Minibinder design against a sigma-70 family sigma factor

The binder covered a mostly helical surface of a sigma-70 family RNA polymerase sigma factor from Pseudomonadota, where aromatic and aliphatic side chains lay among charged ones.

Target sequence: MPATSEAISDGEVTRLLSELREQPDTIDRILPLIYDDLREVARCQQARFGSSPTLQTTELVHEAFLKLRASSSQDIRNRLHLKRLTSLAIRQLIVDHARGKLAAKRGSGNAPVSLNEEIATDDPGRESTVLEVDEALSRLEAVNPRLAEVVIARFFGGMTADEIAEMLDISQRTVQRDWDRARAWLLVEMQAQ

Starting 63-residue binder: MKELIEEFAEELKDLGADDNELALFRFLFGDFIDIDDEESKRLFKPYAKLFKRWVKRKRRRRR

Predicted complex (target, then binder):
């Protein structure tokens, strides 16, 4: 797995992404180079939201990759951009999974059951925390998209300040200031329930 | 700073915080270990108290 050599893989991934338009099978050469990045993102999410027995790191990686393949691959500019898009995909998967588990607990009826997991469900407070964070983030997105972008990259993408600075083309000092502002905003918003 | 973060994490556990709430606390506050700026370090306690209040409110709403 070449993903452990960041300097080499960053340039090579960017070059392969530029070739994707003319060579559609290039996507199969890109996946091995980014697989460890995707696994790292998925692991960070599971560590932050507590593992559900039904939502494995491997499943998150596969589902995120499928979402990326279905979107226009010509819009992916480099490895950091891919990591950001993966963060967004994983956020959606985790939120949808949390919503599905709450709906199953409250309103499961005679309707055909989804093929999704029917395994023992965690405390409703765990799913509630995921949804509260996502709701607060959605409100932040509406009023300050750049602050939300920093939180998403950091929280769902596991990106460092250096990576975020490069991705957004801003200074590390600005990333830290934006993070401080976003953290303060989230803490206050969570009080307003 | 590390000791202060762990003290608050233990207080949250005593209040009944679950694994997701503790993980969120560590996410929001973990970078304070690396902060050298005294002005920024002073923000830890007020923000941590807001987080603790949020955990307390969730306990009241659930039970």
């Amino acid at each position: 797995m070449p993903a452990t050599s960041e300097a080499i893989s960053d340039g090579e991934v960017t070059r392969l992404l530029s070739e994707l338009r003319e060579q559609p099978d290039t996507i199969d050469r890109i996946l091995p180079l980014i697989y460890d990045d995707l696994r790292e993102v998925a692991r960070c999410q599971q560590a932050r939201f507590g593992s559900s027995p039904t939502l494995q790191t491997t499943e998150l990686v596969h589902e995120a990759f499928l979402k990326l393949r279905a979107s226009s691959s010509q819009d992916i500019r480099n490895r950091l951009h891919l990591k950001r898009l993966t963060s967004l995909a994983i956020r959606q998967l985790i939120v949808d999974h949390a919503r599905g588990k709450l709906a199953a607990k409250r309103g499961s009826g005679n309707a055909p059951v989804s093929l999704n997991e029917e395994i023992a469900t965690d405390d409703p407070g765990r799913e509630s925390t995921v949804l509260e964070v996502d709701e607060a983030l959605s409100r932040l997105e509406a009023v300050n998209p750049r602050l939300a972008e920093v939180v998403i990259a950091r929280f769902f993408g596991g990106m460092t300040a250096d990576e975020i600075a490069e991705m957004l083309d801003i200074s590390q000092r600005t990333v830290q200031r934006d993070w401080d502002r976003a953290r303060a905003w989230l803490l206050v918003e969570m009080q307003a329930q | 700073m590390k000791e202060l973060i762990e003290e608050f994490a233990e207080e949250l556990k005593d209040l009944g915080a679950d694994d997701n709430e503790l993980a969120l606390f560590r996410f929001l506050f973990g970078d304070f270990i690396d902060i050298d700026d005294e002005e920024s370090k002073r923000l830890f306690k007020p923000y941590a108290k807001l987080f603790k209040r949020w955990v307390k409110r969730k306990r009241r709403r659930r039970r």

Binder helix 2 lay against target R48, F155, W179 and R183, while helix 3 covered target E132, L187 and Q191. All structures and changes in binding were computed, not measured.

Round 1. D31V+F32E+R57N+R62Q was a large setback for predicted binding. Binder D31 had hydrogen-bonded to target Q176 and W179 and formed a salt bridge with R183, none of which valine could do. F32E gave up packing against that arginine, while the other swaps altered only glancing contacts. The losses around target R183 probably mattered, though no swap was isolated. The starting design was retained.

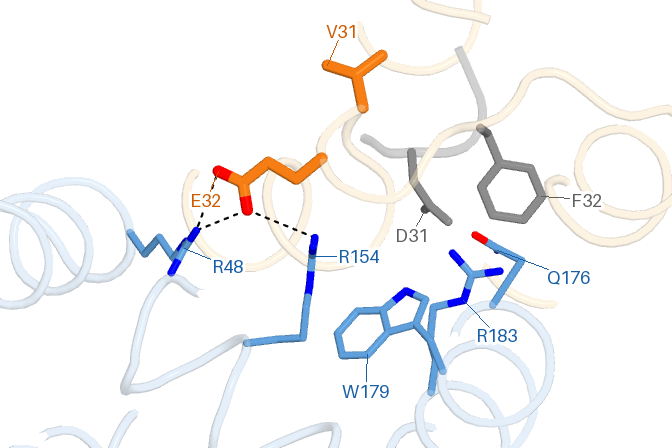
D31V and F32E near target R154, Q176, W179 and R183, with old side chains gray, new ones orange and target residues blue. Here and below, any dashes link polar atoms that lie close in one sampled model; the discussion ignores those that don't recur across predictions.

Round 2. With K58Q, binding was expected to stay level with the starting design. The lysine's hydrogen bond to target T129 and salt bridge to E132 gave way to a faint contact with E132, suggesting that both were dispensable. The swap was not kept.

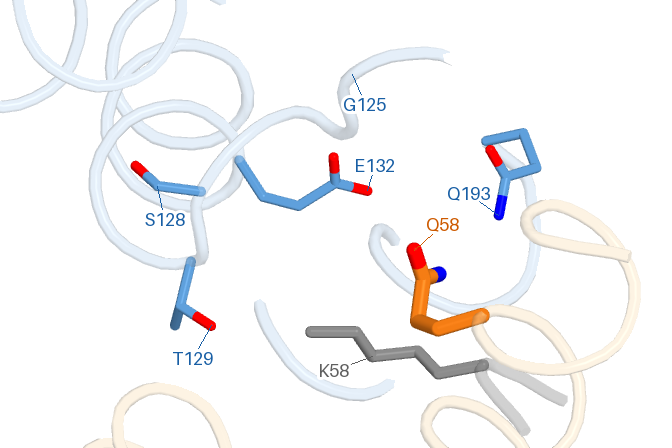
K58Q near target T129 and E132.

Round 3. Predicted binding after E10R+N20A+A23S+K58Q was stronger. Binder A20 lost the asparagine's hydrogen bonds to the backbone of target F49, G50 and R126, but still rested against R126 and T129. The hydroxyl of binder S23 added bonds to the backbone of target A47 and R48, perhaps compensating. Binder Q58 now hydrogen-bonded to target E132, and position 10 stayed off the interface. Credit could not be divided, and the whole variant became the best design so far.

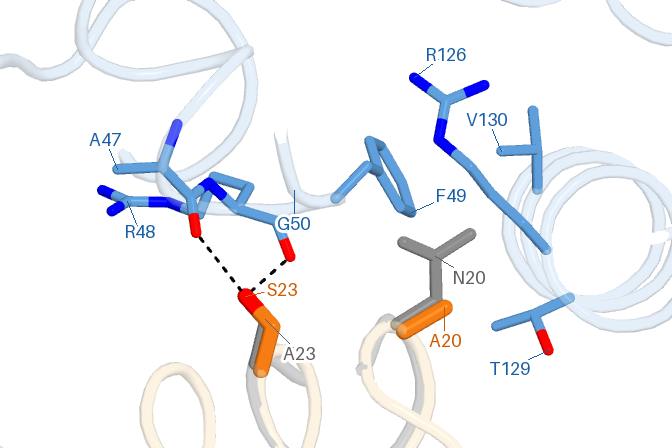
N20A and A23S near target A47, R48, F49, R126 and T129.

Round 4. With D18S, the modelled complex seemed more tightly bound. This loop aspartate had sat near target D123, another negative charge, whereas serine merely brushed target D123, G125 and T129. Binder D19 and A20 gained backbone hydrogen bonds with target D123, although D19 now brought its own charge close. Relieving repulsion at position 18 plausibly let the segment settle. The swap was carried forward.

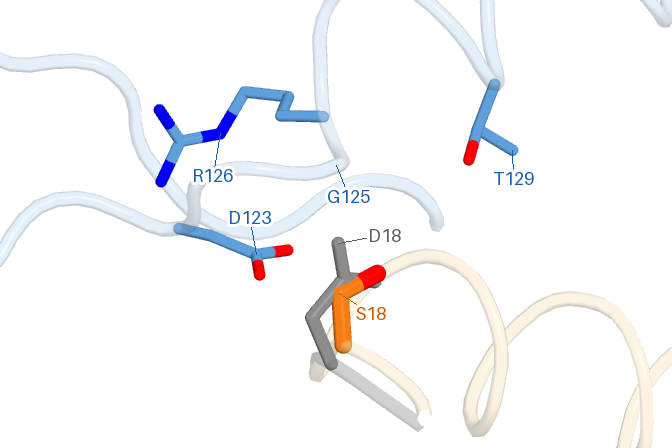
D18S near target D123, G125 and T129.

Round 5. Y47L was indistinguishable from the best design so far in predicted binding. In helix 3, leucine lay against target A184 and L187 as tyrosine had, so the ring seemed unnecessary. Binder S23 lost its bond to the backbone of target R48. The variant was set aside.

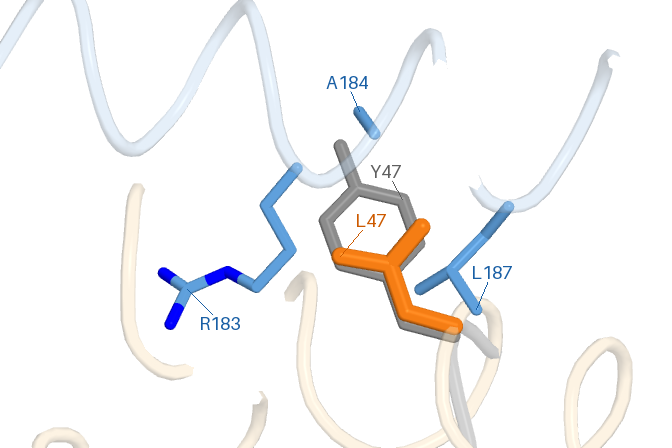
Y47L near target A184 and L187.

Round 6. E21A was a major setback for predicted binding and was dropped. Both glutamate and alanine at this helix 2 position only grazed target T129. Elsewhere, binder R61 lost a hydrogen bond to the backbone of target Q193, but the contacts did not explain so large a decline.

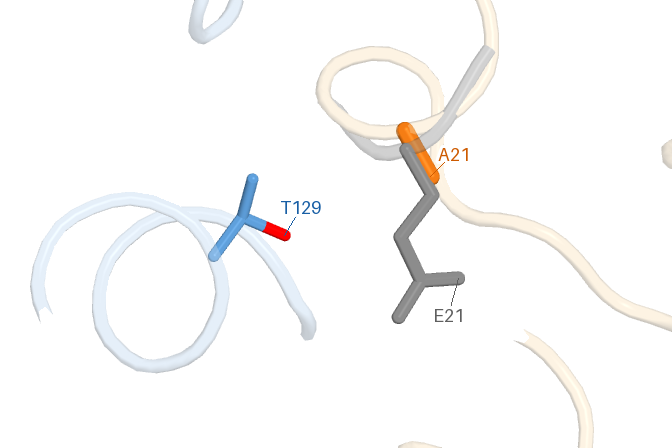
E21A near target T129.

Round 7. With S18A+F51Y+R53Q, binding was expected to fall sharply. Binder S18 had lightly touched the region around target D123, while in helix 3 F51 had leaned on target L187 and R53 on target Q191. The variant could not be placed reliably, leaving its contacts unknown. A hydroxyl beside a hydrophobic leucine was one possible penalty. No swap was kept.

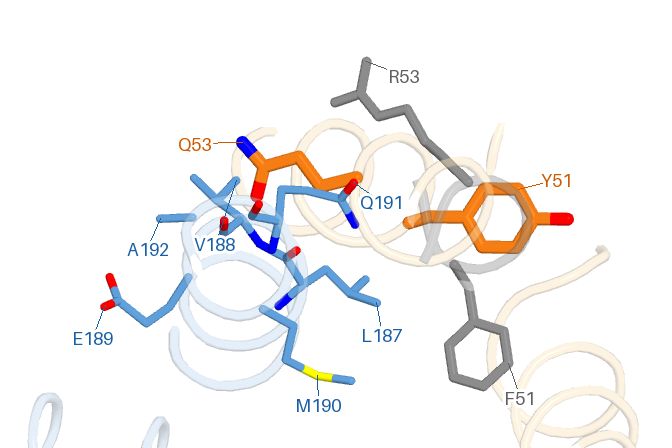
F51Y and R53Q laid onto the earlier design's pose, near target L187 and Q191.

Round 8. Computed binding after D19P+E21Q+R61D+R62K was weaker. Binder R61 had formed a salt bridge with target E132 and a hydrogen bond to the Q193 backbone. Aspartate, sharing the glutamate's charge, made neither, which may have contributed. R62K lost contact with target P124, D19P traded a backbone bond to target D123 for packing, and binder Q21 still only skimmed target T129. The set was discarded.

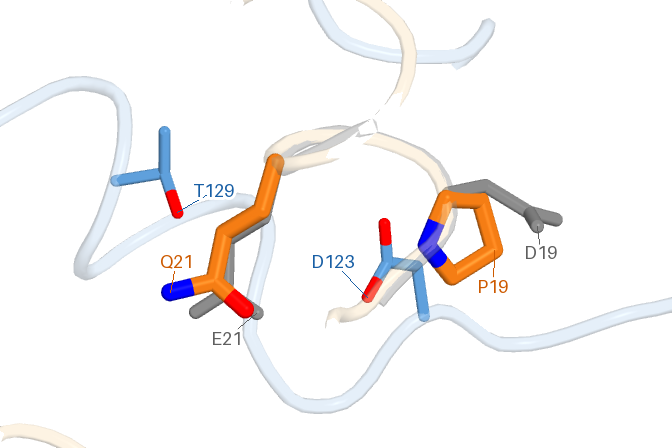
D19P and E21Q near target D123 and T129.

Round 9. With L28F, the modelled complex seemed about as tightly bound. Phenylalanine preserved the leucine's contacts from helix 2 to target W179 and R183, and also reached L186, L187 and M190. However, binder W54 lost packing against target T129 and E132, and binder R61 lost its bond to target Q193. The gains may have been offset by these helix 3 losses. Leucine stayed.

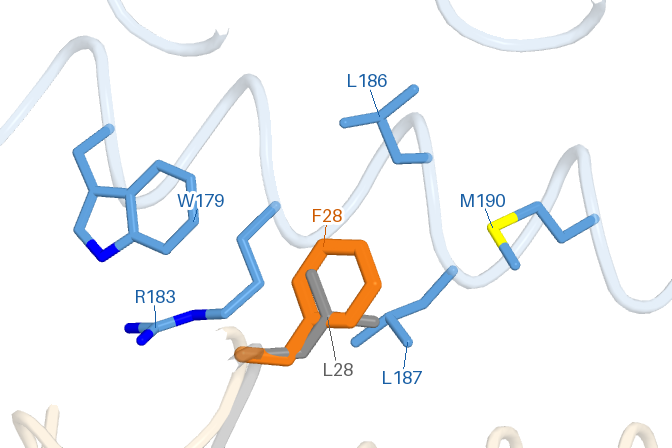
L28F near target W179, R183, L186, L187 and M190.

Round 10. D31F+R53K+R57P+R61Q was predicted to bind far less well than the best design so far, and was not kept. No dependable placement emerged. The swaps removed binder D31's polar links to target Q176, W179 and R183, along with the R57 and R61 charges that had paired with target E132. They also replaced binder R53 beside target Q191. Proline could have disrupted helix 3, but the causes were inseparable.

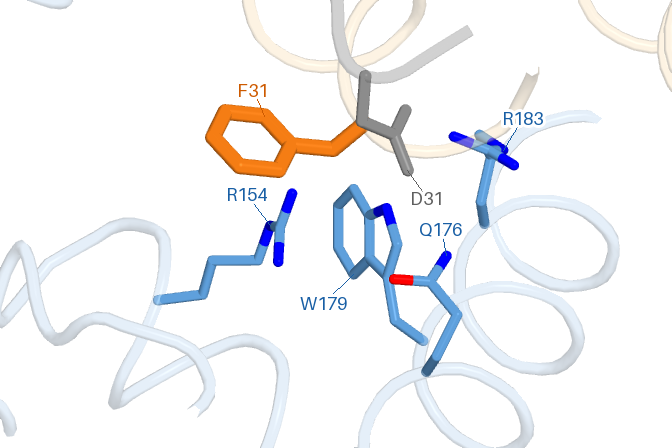
D31F laid onto the earlier design's pose, near target R154, Q176, W179 and R183.

Round 11. F27Y+I35W+L50E was a severe setback for predicted binding and was discarded. Binder F27 had nestled among target R48, R154, F155 and W179, and binder L50 against target L187 and Q191. Loop residue I35 had scarcely reached target R183. Added polarity at two packing positions was a plausible cost, but the variant's position was too uncertain to tell.

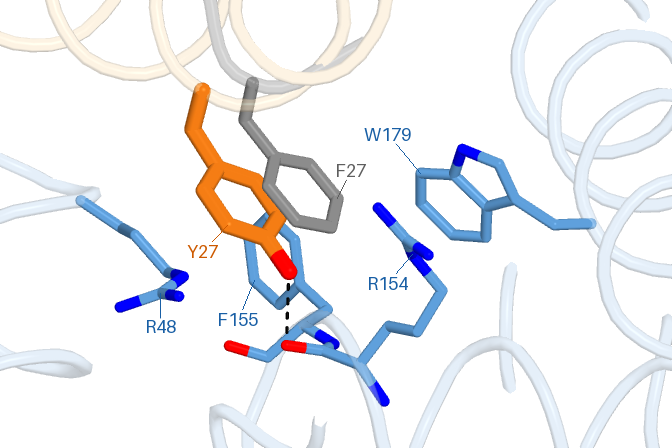
F27Y near target R48, R154, F155 and W179.

Round 12. With D19W+F27L+L28I+R62M, binding was expected to decrease greatly. The swaps removed binder F27's ring, reshaped L28 beside target W179 and R183, added bulk beside target D123, and replaced the arginine resting on target P124. Poorer fit along helix 2 was possible, though no trustworthy arrangement was obtained. The round 4 design remained in place.

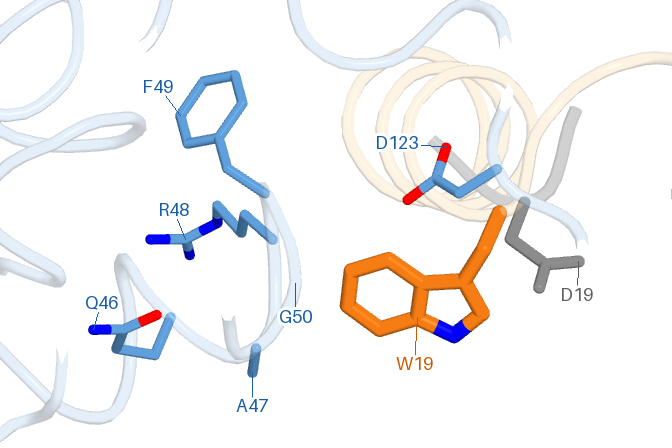
D19W near target R48, F49 and D123.

Round 13. Predicted binding after D19P+Y47L+R59V was stronger. Binder P19 rested against target D123 without the aspartate's repulsion, and binder S18 gained a hydrogen bond to target D123 and packing against P124. Binder A20 lost contact with target T129, L47 preserved packing with target A184 and L187, and position 59 stayed off the interface. Since Y47L alone had been neutral, proline near the start of helix 2 was a plausible contributor, although it was never isolated and had appeared in the weaker round 8 variant. All three swaps were carried forward.

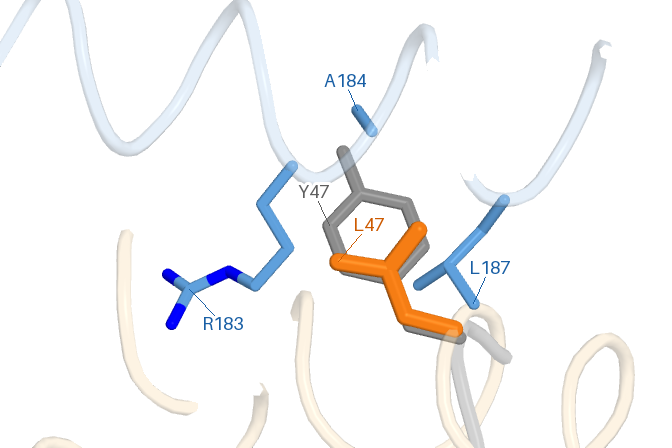
Y47L near target R183, A184 and L187.

Round 14. With E21Q+D31G+R57M, the modelled complex seemed much more loosely bound. Glycine lost binder D31's salt bridges to target R154 and R183 and hydrogen bonds to Q176 and W179. Methionine touched target Q191 but lost the arginine's bridge to E132 and bonds to the M190 and Q191 backbone. Binder Q21 remained peripheral, and binder S18 and S23 lost contacts. New packing by binder F32 apparently could not compensate, and the set was dropped.

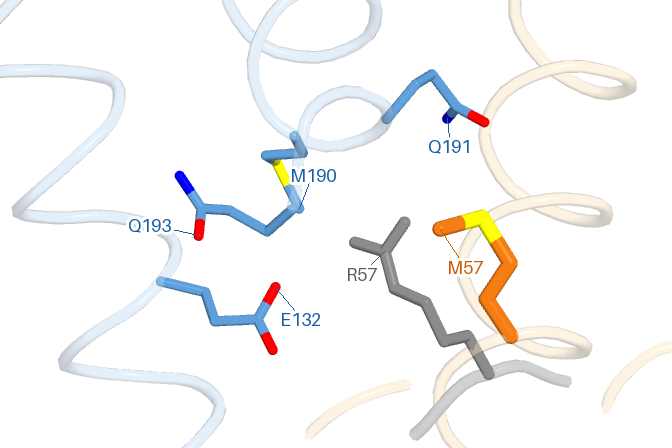
R57M near target E132, M190 and Q191.

Round 15. A20R was far inferior to the best design so far in predicted binding and was not kept. Alanine had fitted against target F49 and R126, whereas arginine contacted target S128, T129 and E132. Binder S18 and P19 lost their hold on the target's D123 loop, while binder S40 and L43 reached target D180. The long side chain seemed to shift the binder, at a cost its new salt bridge to E132 did not repay.

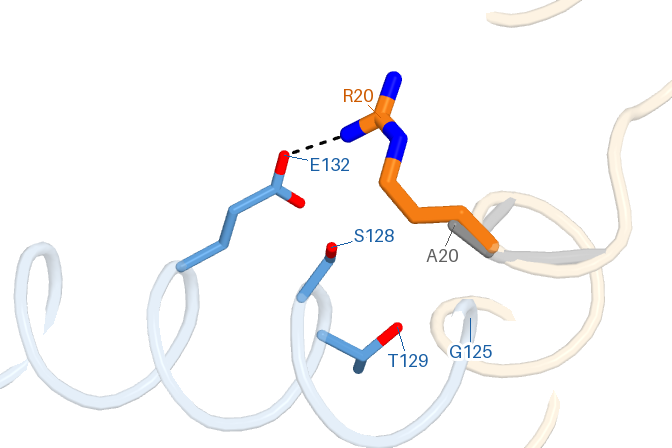
A20R near target S128, T129 and E132, with the old binder laid onto the new pose.

The best design overall came from round 13. It carried E10R+D18S+D19P+N20A+A23S+Y47L+K58Q+R59V and was predicted to bind far better than the start.

Final sequence: MKELIEEFARELKDLGASPAELSLFRFLFGDFIDIDDEESKRLFKPLAKLFKRWVKRQVRRRR

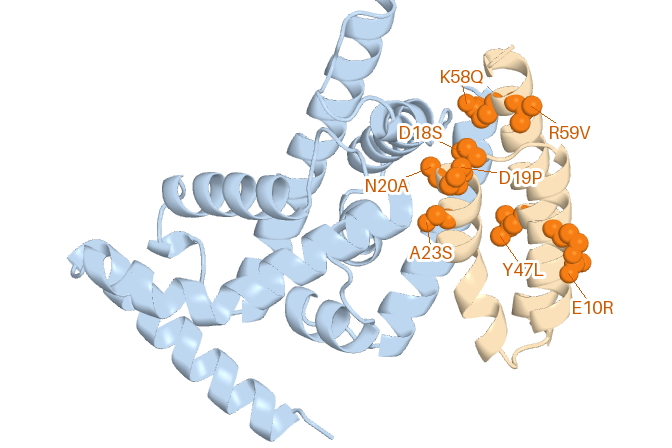
The final complex, with the target pale blue, the binder pale orange and side chains that differ from the start as orange spheres.

The predictions favored a hydrophobic center, with binder L24, F27, L28 and F32 across target F155, W179 and R183, and binder F29, L47, L50 and F51 around target L187. Either leucine or the tested aromatic served at binder positions 28 and 47. Around that center, they favored complementary polar groups: binder D31 facing target R154 and R183, and binder W54, R57 and R61 facing target E132, although the evidence for those charges came from combined swaps and W54 was never varied. Near target D123 and R48, compact, uncharged residues fared best, namely binder S18, P19, A20 and S23. The predictions argued against aspartate at binder position 18, arginine at 20, and alanine in place of E21, despite that glutamate's slight contact with the target.